Engineer: The target is a Sigma-54 factor interaction domain-containing protein from Clostridia: MREDIFYRFAVFTLFIPPLRERIKDIEELITHFINNFCRVYGQVSVKLNPELKQAFFSYDWPGNVRELQHVIESSLVMLNPDDKEITFEHLPSYIRPKFKQQTSHSVKYTAEGKSLNQILKNAEMQVIEDALRSHGGNITRAAKSLGILRQNLQYRMRKLGVKAEQ

The starting minibinder is: SISYPRKLKRLVKRIYKRTKRPLIKMLVKKIIRDIDEYVREKESGKNIRKARRLKRYIIHHARKLLKLVKGKDARTLRYLIRQVKAQ

Where do they meet?

Analyst: Binder helices 2 and 3 cover a largely hydrophobic target patch around Y41, V77 and M78, and the adjoining loop from L79 to D82. The structures and binding effects here, however plausible, are all computed, not measured.

Engineer: Take binder mutations L27→M + K30→Y + R56→N. L27 rests on target V77, K30 touches M78 and hydrogen-bonds to N80, and R56 forms a salt bridge with D82. Does this design retain less predicted affinity than the starting sequence?

Analyst: Yes, far less. No reliable pose emerges, so contacts cannot tell us which mutation matters.

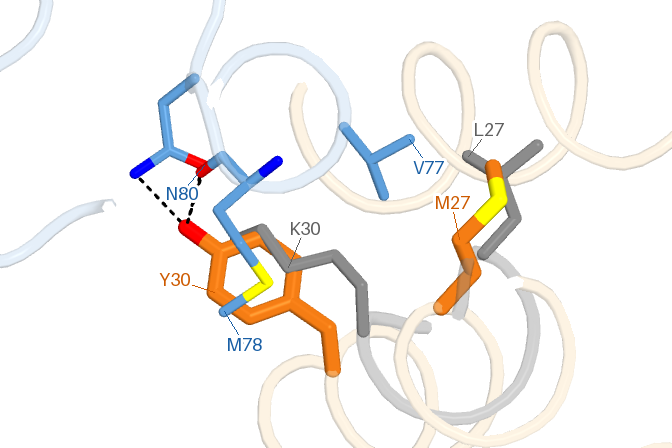
K30→Y and L27→M near target V77, M78 and N80, with old side chains gray, new ones orange and target residues blue. Dashes in these pictures mark polar contacts in a single prediction; a bond that most other predictions lack is treated as absent in the text.

Engineer: S3→L changes a binder loop residue with no steady target contact. Is the design predicted to bind more strongly or more weakly than the parent sequence?

Analyst: Neither, about on par. Some contacts shift elsewhere, but L3 also stays clear of the target, which probably explains the tie.

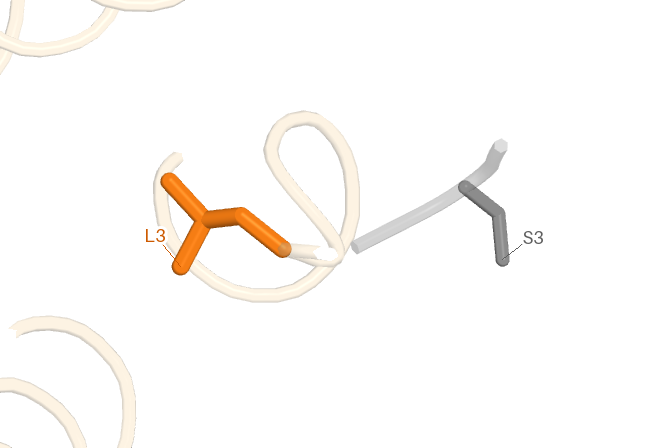
S3→L, with the old binder overlaid on the new pose and no target residue close enough to draw.

Engineer: What is the predicted effect of L27→I, where leucine meets target V77?

Analyst: Neutral. Isoleucine keeps that contact, and a hydrophobic side chain of equal size seems to serve equally well.

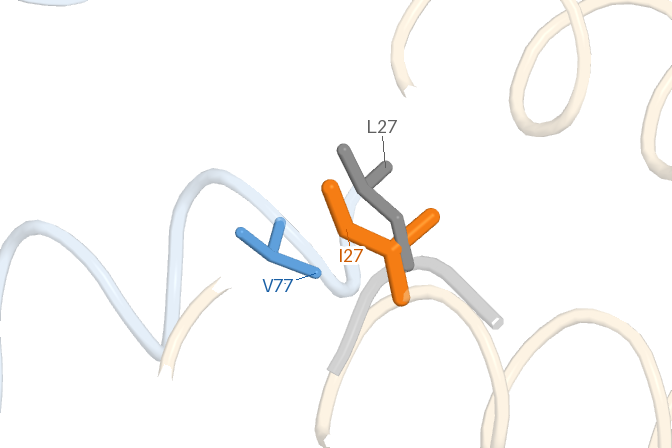
L27→I beside target V77.

Engineer: Binder L23 lies against target F37, Y41 and V77. Is L23→V expected to be deleterious?

Analyst: No, it is neutral. The shorter valine only grazes E73 and V77, so leucine's full reach appears unnecessary here.

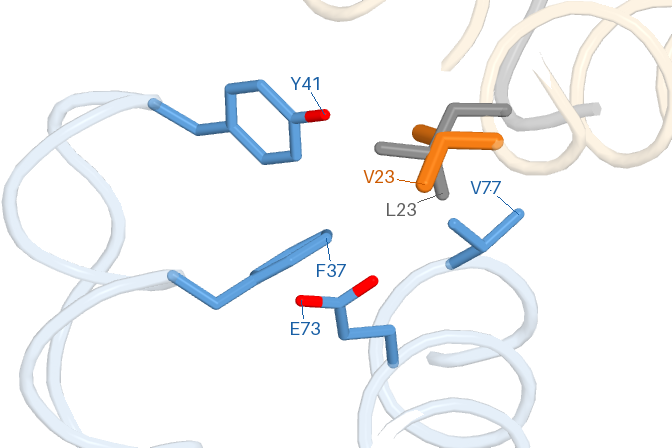
L23→V with target F37, Y41, E73 and V77.

Engineer: K13→R + P22→S + T76→D changes binder helices 1, 2 and 4, at positions without steady target contacts. Does predicted affinity fall?

Analyst: No, it rises, and this becomes the parent sequence. Only S22 reaches the target, brushing H70. Binder L23 trades F37 and Y41 for S74, while M26 gains M78 and P92. Replacing a rigid proline may let helix 2 settle differently, but no single mutation can take the credit.

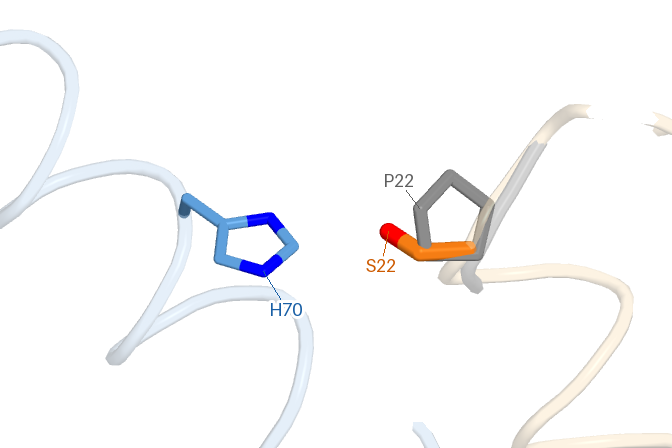
P22→S near target H70, with the old binder overlaid on the new pose.

Engineer: Binder K67 now touches target Y41 and hydrogen-bonds to the V40 backbone. Is K67→V a stronger or weaker binder in the model?

Analyst: Stronger, so it is carried forward too. Valine keeps the Y41 contact. Binder H60 gains hydrogen bonds to Q43 and the L79 backbone, and H61 to the M78 backbone. A compact, uncharged group probably suits the aromatic ring and helps seat helix 3.

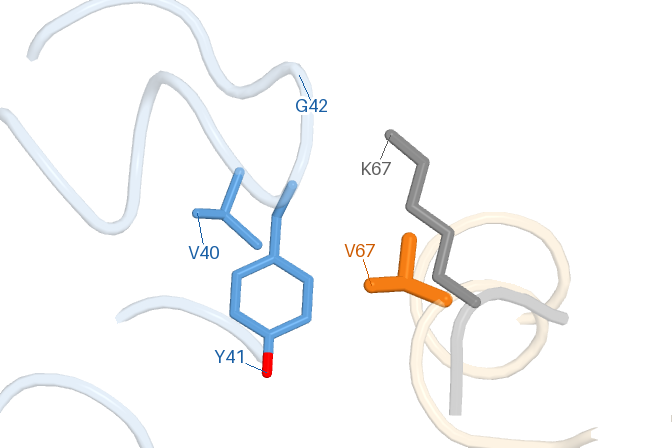
K67→V with target V40, Y41 and G42.

Engineer: Consider K30→R + R56→L + L68→F. The original residues engage target M78 and N80, D82, and Y41, respectively. What is the predicted effect?

Analyst: Strongly negative. R30 keeps its partners and adds a bond to the M78 backbone, and F68 still meets Y41. But L56 loses D82, and binder H60 and H61 lose hydrogen bonds. Lost charge or added bulk could be responsible.

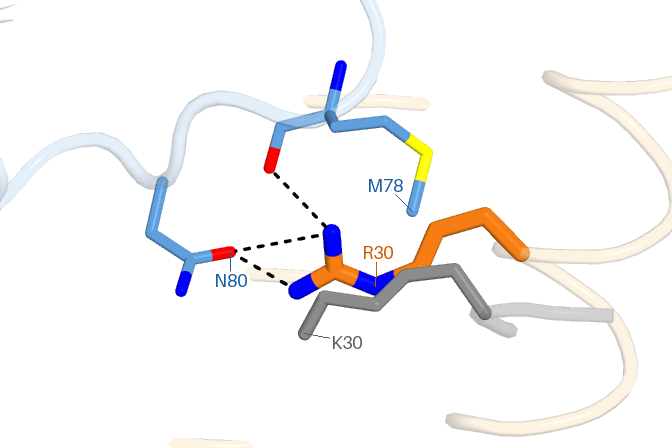
K30→R beside target M78 and N80.

Engineer: In the parent sequence, S22 brushes target H70, R56 pairs with D82, and V67 touches Y41. Is S22→E + R56→L + V67→I predicted to be deleterious?

Analyst: Yes. E22 and I67 keep those contacts, but the salt bridge disappears again, and binder L23 leaves E73 and S74. Leucine cannot complement an aspartate, which makes L56 a suspect, though it is not isolated.

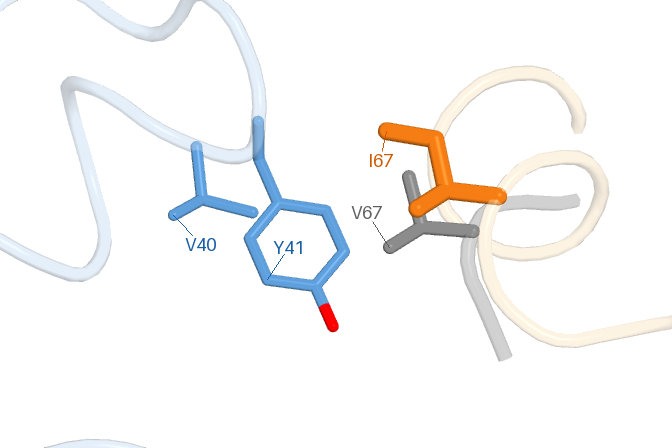
V67→I near target V40 and Y41.

Engineer: Now L23→I + K29→N + V67→K. L23 covers target E73, S74 and V77, K29 has no steady partner, and V67 meets Y41. Is less affinity expected?

Analyst: Yes, less. I23 keeps the same partners and N29 has none. K67 touches Y41 and bonds to its backbone, yet binder H60 loses its bonds to Q43 and L79. Restoring lysine plausibly undoes the earlier gain.

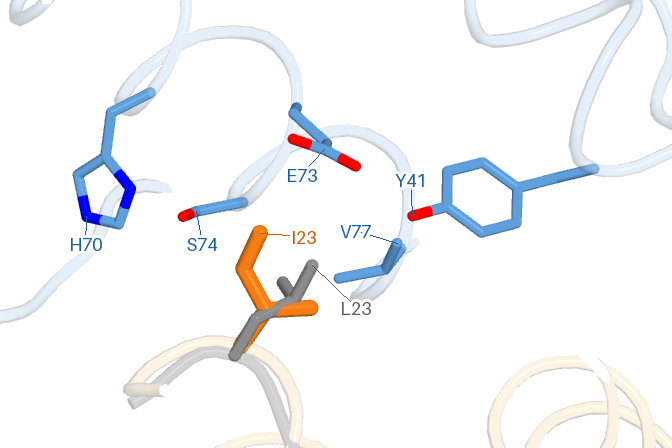
L23→I with target Y41, H70, E73, S74 and V77.

Engineer: L23→K + L27→M + K30→L replaces both leucines over target V77 and the lysine at M78 and N80. Stronger or weaker, by prediction?

Analyst: Much weaker. K23 forms a salt bridge with E73, and both it and M27 touch V77. L30 keeps M78 but cannot hydrogen-bond to N80. That loss, or a charge beside hydrophobic V77, may outweigh the new ion pair.

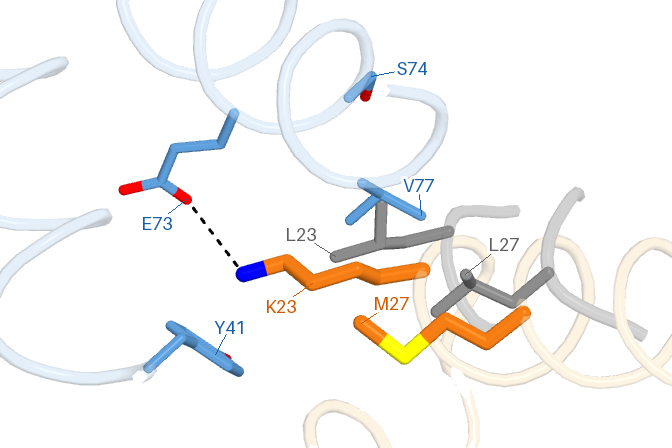
L23→K and L27→M with target Y41, E73, S74 and V77.

Engineer: Take L27→R + K64→R + L68→F. L27 meets target V77 and L68 meets Y41. K64 lies against both, hydrogen-bonding to Q43 and the backbone of L76, V77 and L79. What is the computed effect?

Analyst: Strongly negative. R27 and F68 keep their partners, but R64 swaps that whole network for a bond to the G42 backbone. Lysine's small ammonium tip probably fits among the backbone oxygens where arginine's broad end cannot, although the other mutations may contribute.

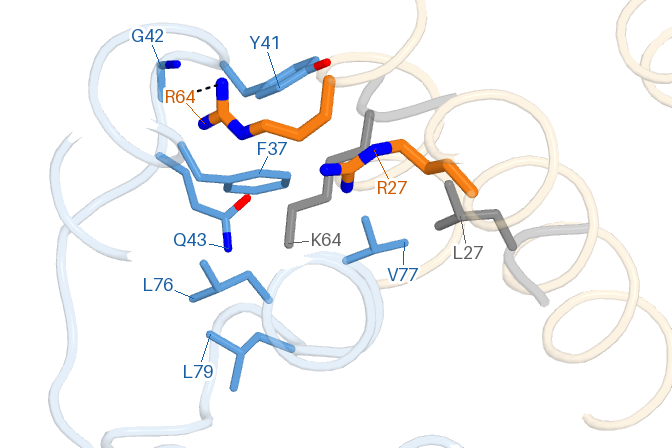
K64→R and L27→R with target F37, Y41, G42, Q43, L76, V77 and L79.

Engineer: Is L68→W, replacing the leucine against target Y41, deleterious in the model?

Analyst: Yes. Tryptophan keeps the contact and even hydrogen-bonds to Y41, but binder H60 and H61 lose bonds to Q43, L79 and M78. The large ring may nudge helix 3 out of place, which could also apply to the phenylalanine designs.

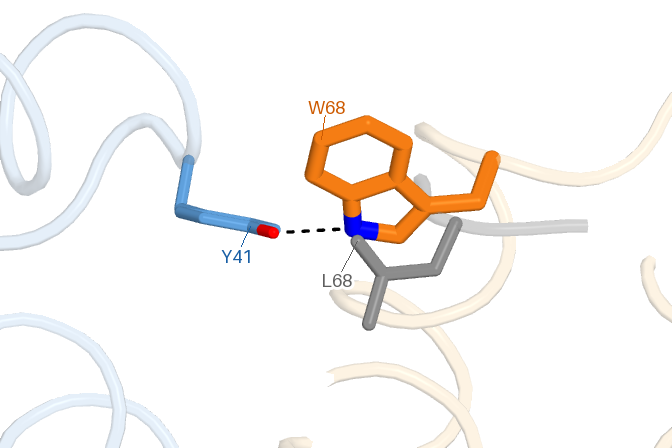
L68→W beside target Y41.

Engineer: S22→P + L27→A + V67→K alters the residues facing target H70, V77 and Y41, respectively. Does it retain less predicted affinity?

Analyst: Yes, far less. P22 loses H70, A27 scarcely reaches V77, and K67 only skims Y41 and G42. The design reverses mutations from both earlier gains and shrinks a hydrophobic contact, so the cost may be shared.

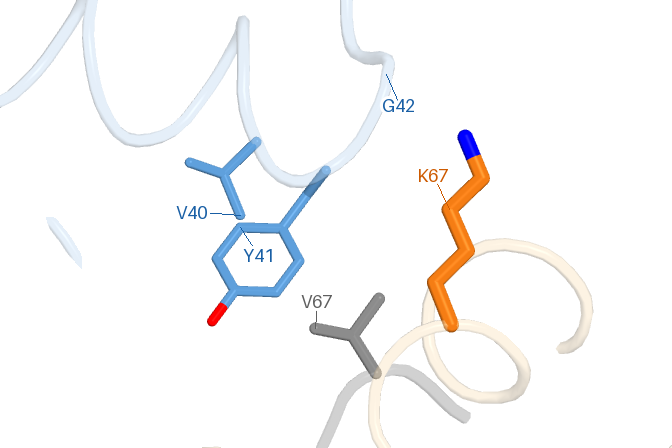
V67→K with target V40, Y41 and G42.

Engineer: In the parent sequence, L27 meets target V77 and V67 meets Y41, while H61 touches M78 and N80 and bonds to the M78 and L79 backbone. Is L27→K + H61→F + V67→T predicted to be stronger or weaker?

Analyst: Much weaker, and the pose shifts. K27 hardly touches V77, F61 keeps only N80, and T67 loses Y41. The likely trouble is polar groups facing hydrophobic surface, together with a ring that cannot donate histidine's hydrogen bonds.

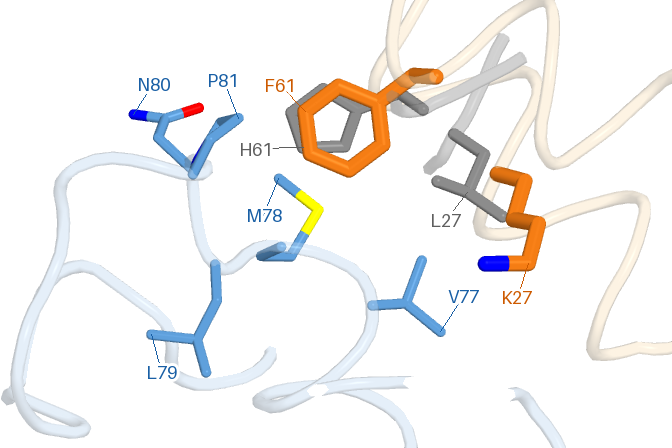
H61→F and L27→K with target V77, M78, L79, N80 and P81.

Engineer: Binder Y57 lies along target N80, P81 and D82 and hydrogen-bonds to D82. What is the predicted effect of Y57→E?

Analyst: Strongly negative. Glutamate still touches N80 and P81 but loses D82, and binder H60 and H61 lose bonds too. Removing the ring and placing a negative charge near an aspartate probably both hurt.

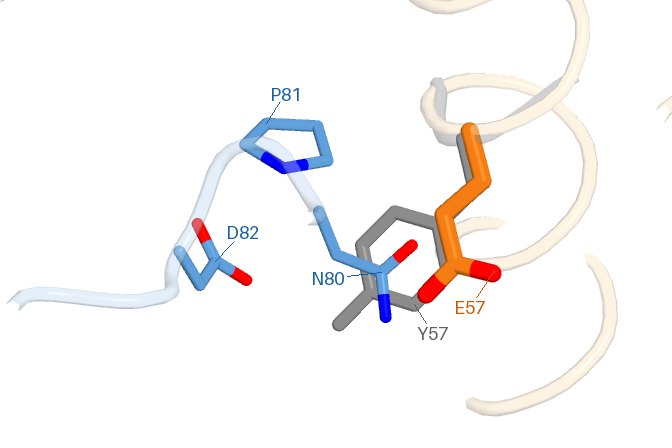
Y57→E beside target N80, P81 and D82.

Engineer: R56→K changes the salt-bridge partner of target D82. Is it expected to be deleterious?

Analyst: No, it is neutral. Lysine merely brushes P81, so the direct bridge appears dispensable. A nearby positive charge may be enough, or the earlier designs altering R56 may have suffered from their other mutations.

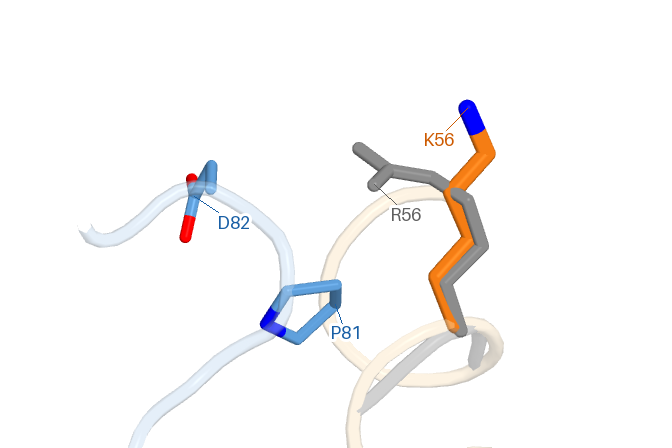
R56→K near target P81 and D82.

Engineer: Does L23→I alone, at the leucine covering target E73, S74 and V77, lower predicted affinity?

Analyst: No, it stays about the same. Isoleucine keeps those contacts, which points to V67→K or K29→N in the earlier combination. Binder H60 loses its Q43 bond and H61 its M78 bond, so neither seems decisive.

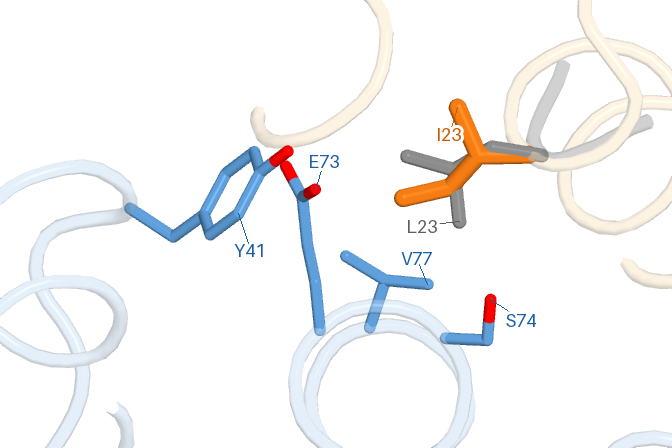
L23→I with target Y41, E73, S74 and V77.

Engineer: Which design is best overall?

Analyst: The one carrying K13→R + P22→S + T76→D + K67→V, with a confidently modelled interface and far better predicted binding than the start: SISYPRKLKRLVRRIYKRTKRSLIKMLVKKIIRDIDEYVREKESGKNIRKARRLKRYIIHHARKLLVLVKGKDARDLRYLIRQVKAQ

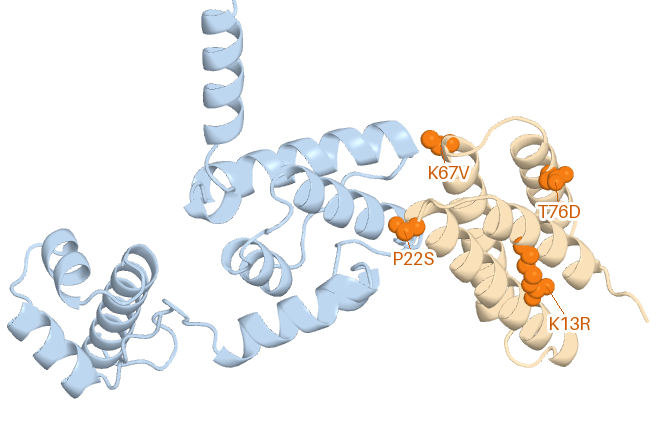
The final complex, target pale blue and binder pale orange, with side chains that differ from the start as orange spheres.

Engineer: What does this target want from a binder?

Analyst: The predictions favor aliphatic side chains over target V77: leucine or isoleucine at binder 27, and either of those or valine at 23, with M26 against neighboring S74 and M78. Beside target Y41, they favor valine over lysine at 67 and leucine over tryptophan at 68.

At the target's loop, the clearest preference is binder Y57, an aromatic hydrogen-bond donor facing D82. K30, H60, H61 and K64 supply further hydrogen bonds, many to backbone, and look worth keeping, though none is changed alone. Position 56 accepts arginine or lysine.

The predictions argue against an acid at 57, a bulky ring at 68 and, less certainly, charges over V77 or arginine at 64. A new hydrogen bond or salt bridge seems worth little if the rest of the interface loosens around it.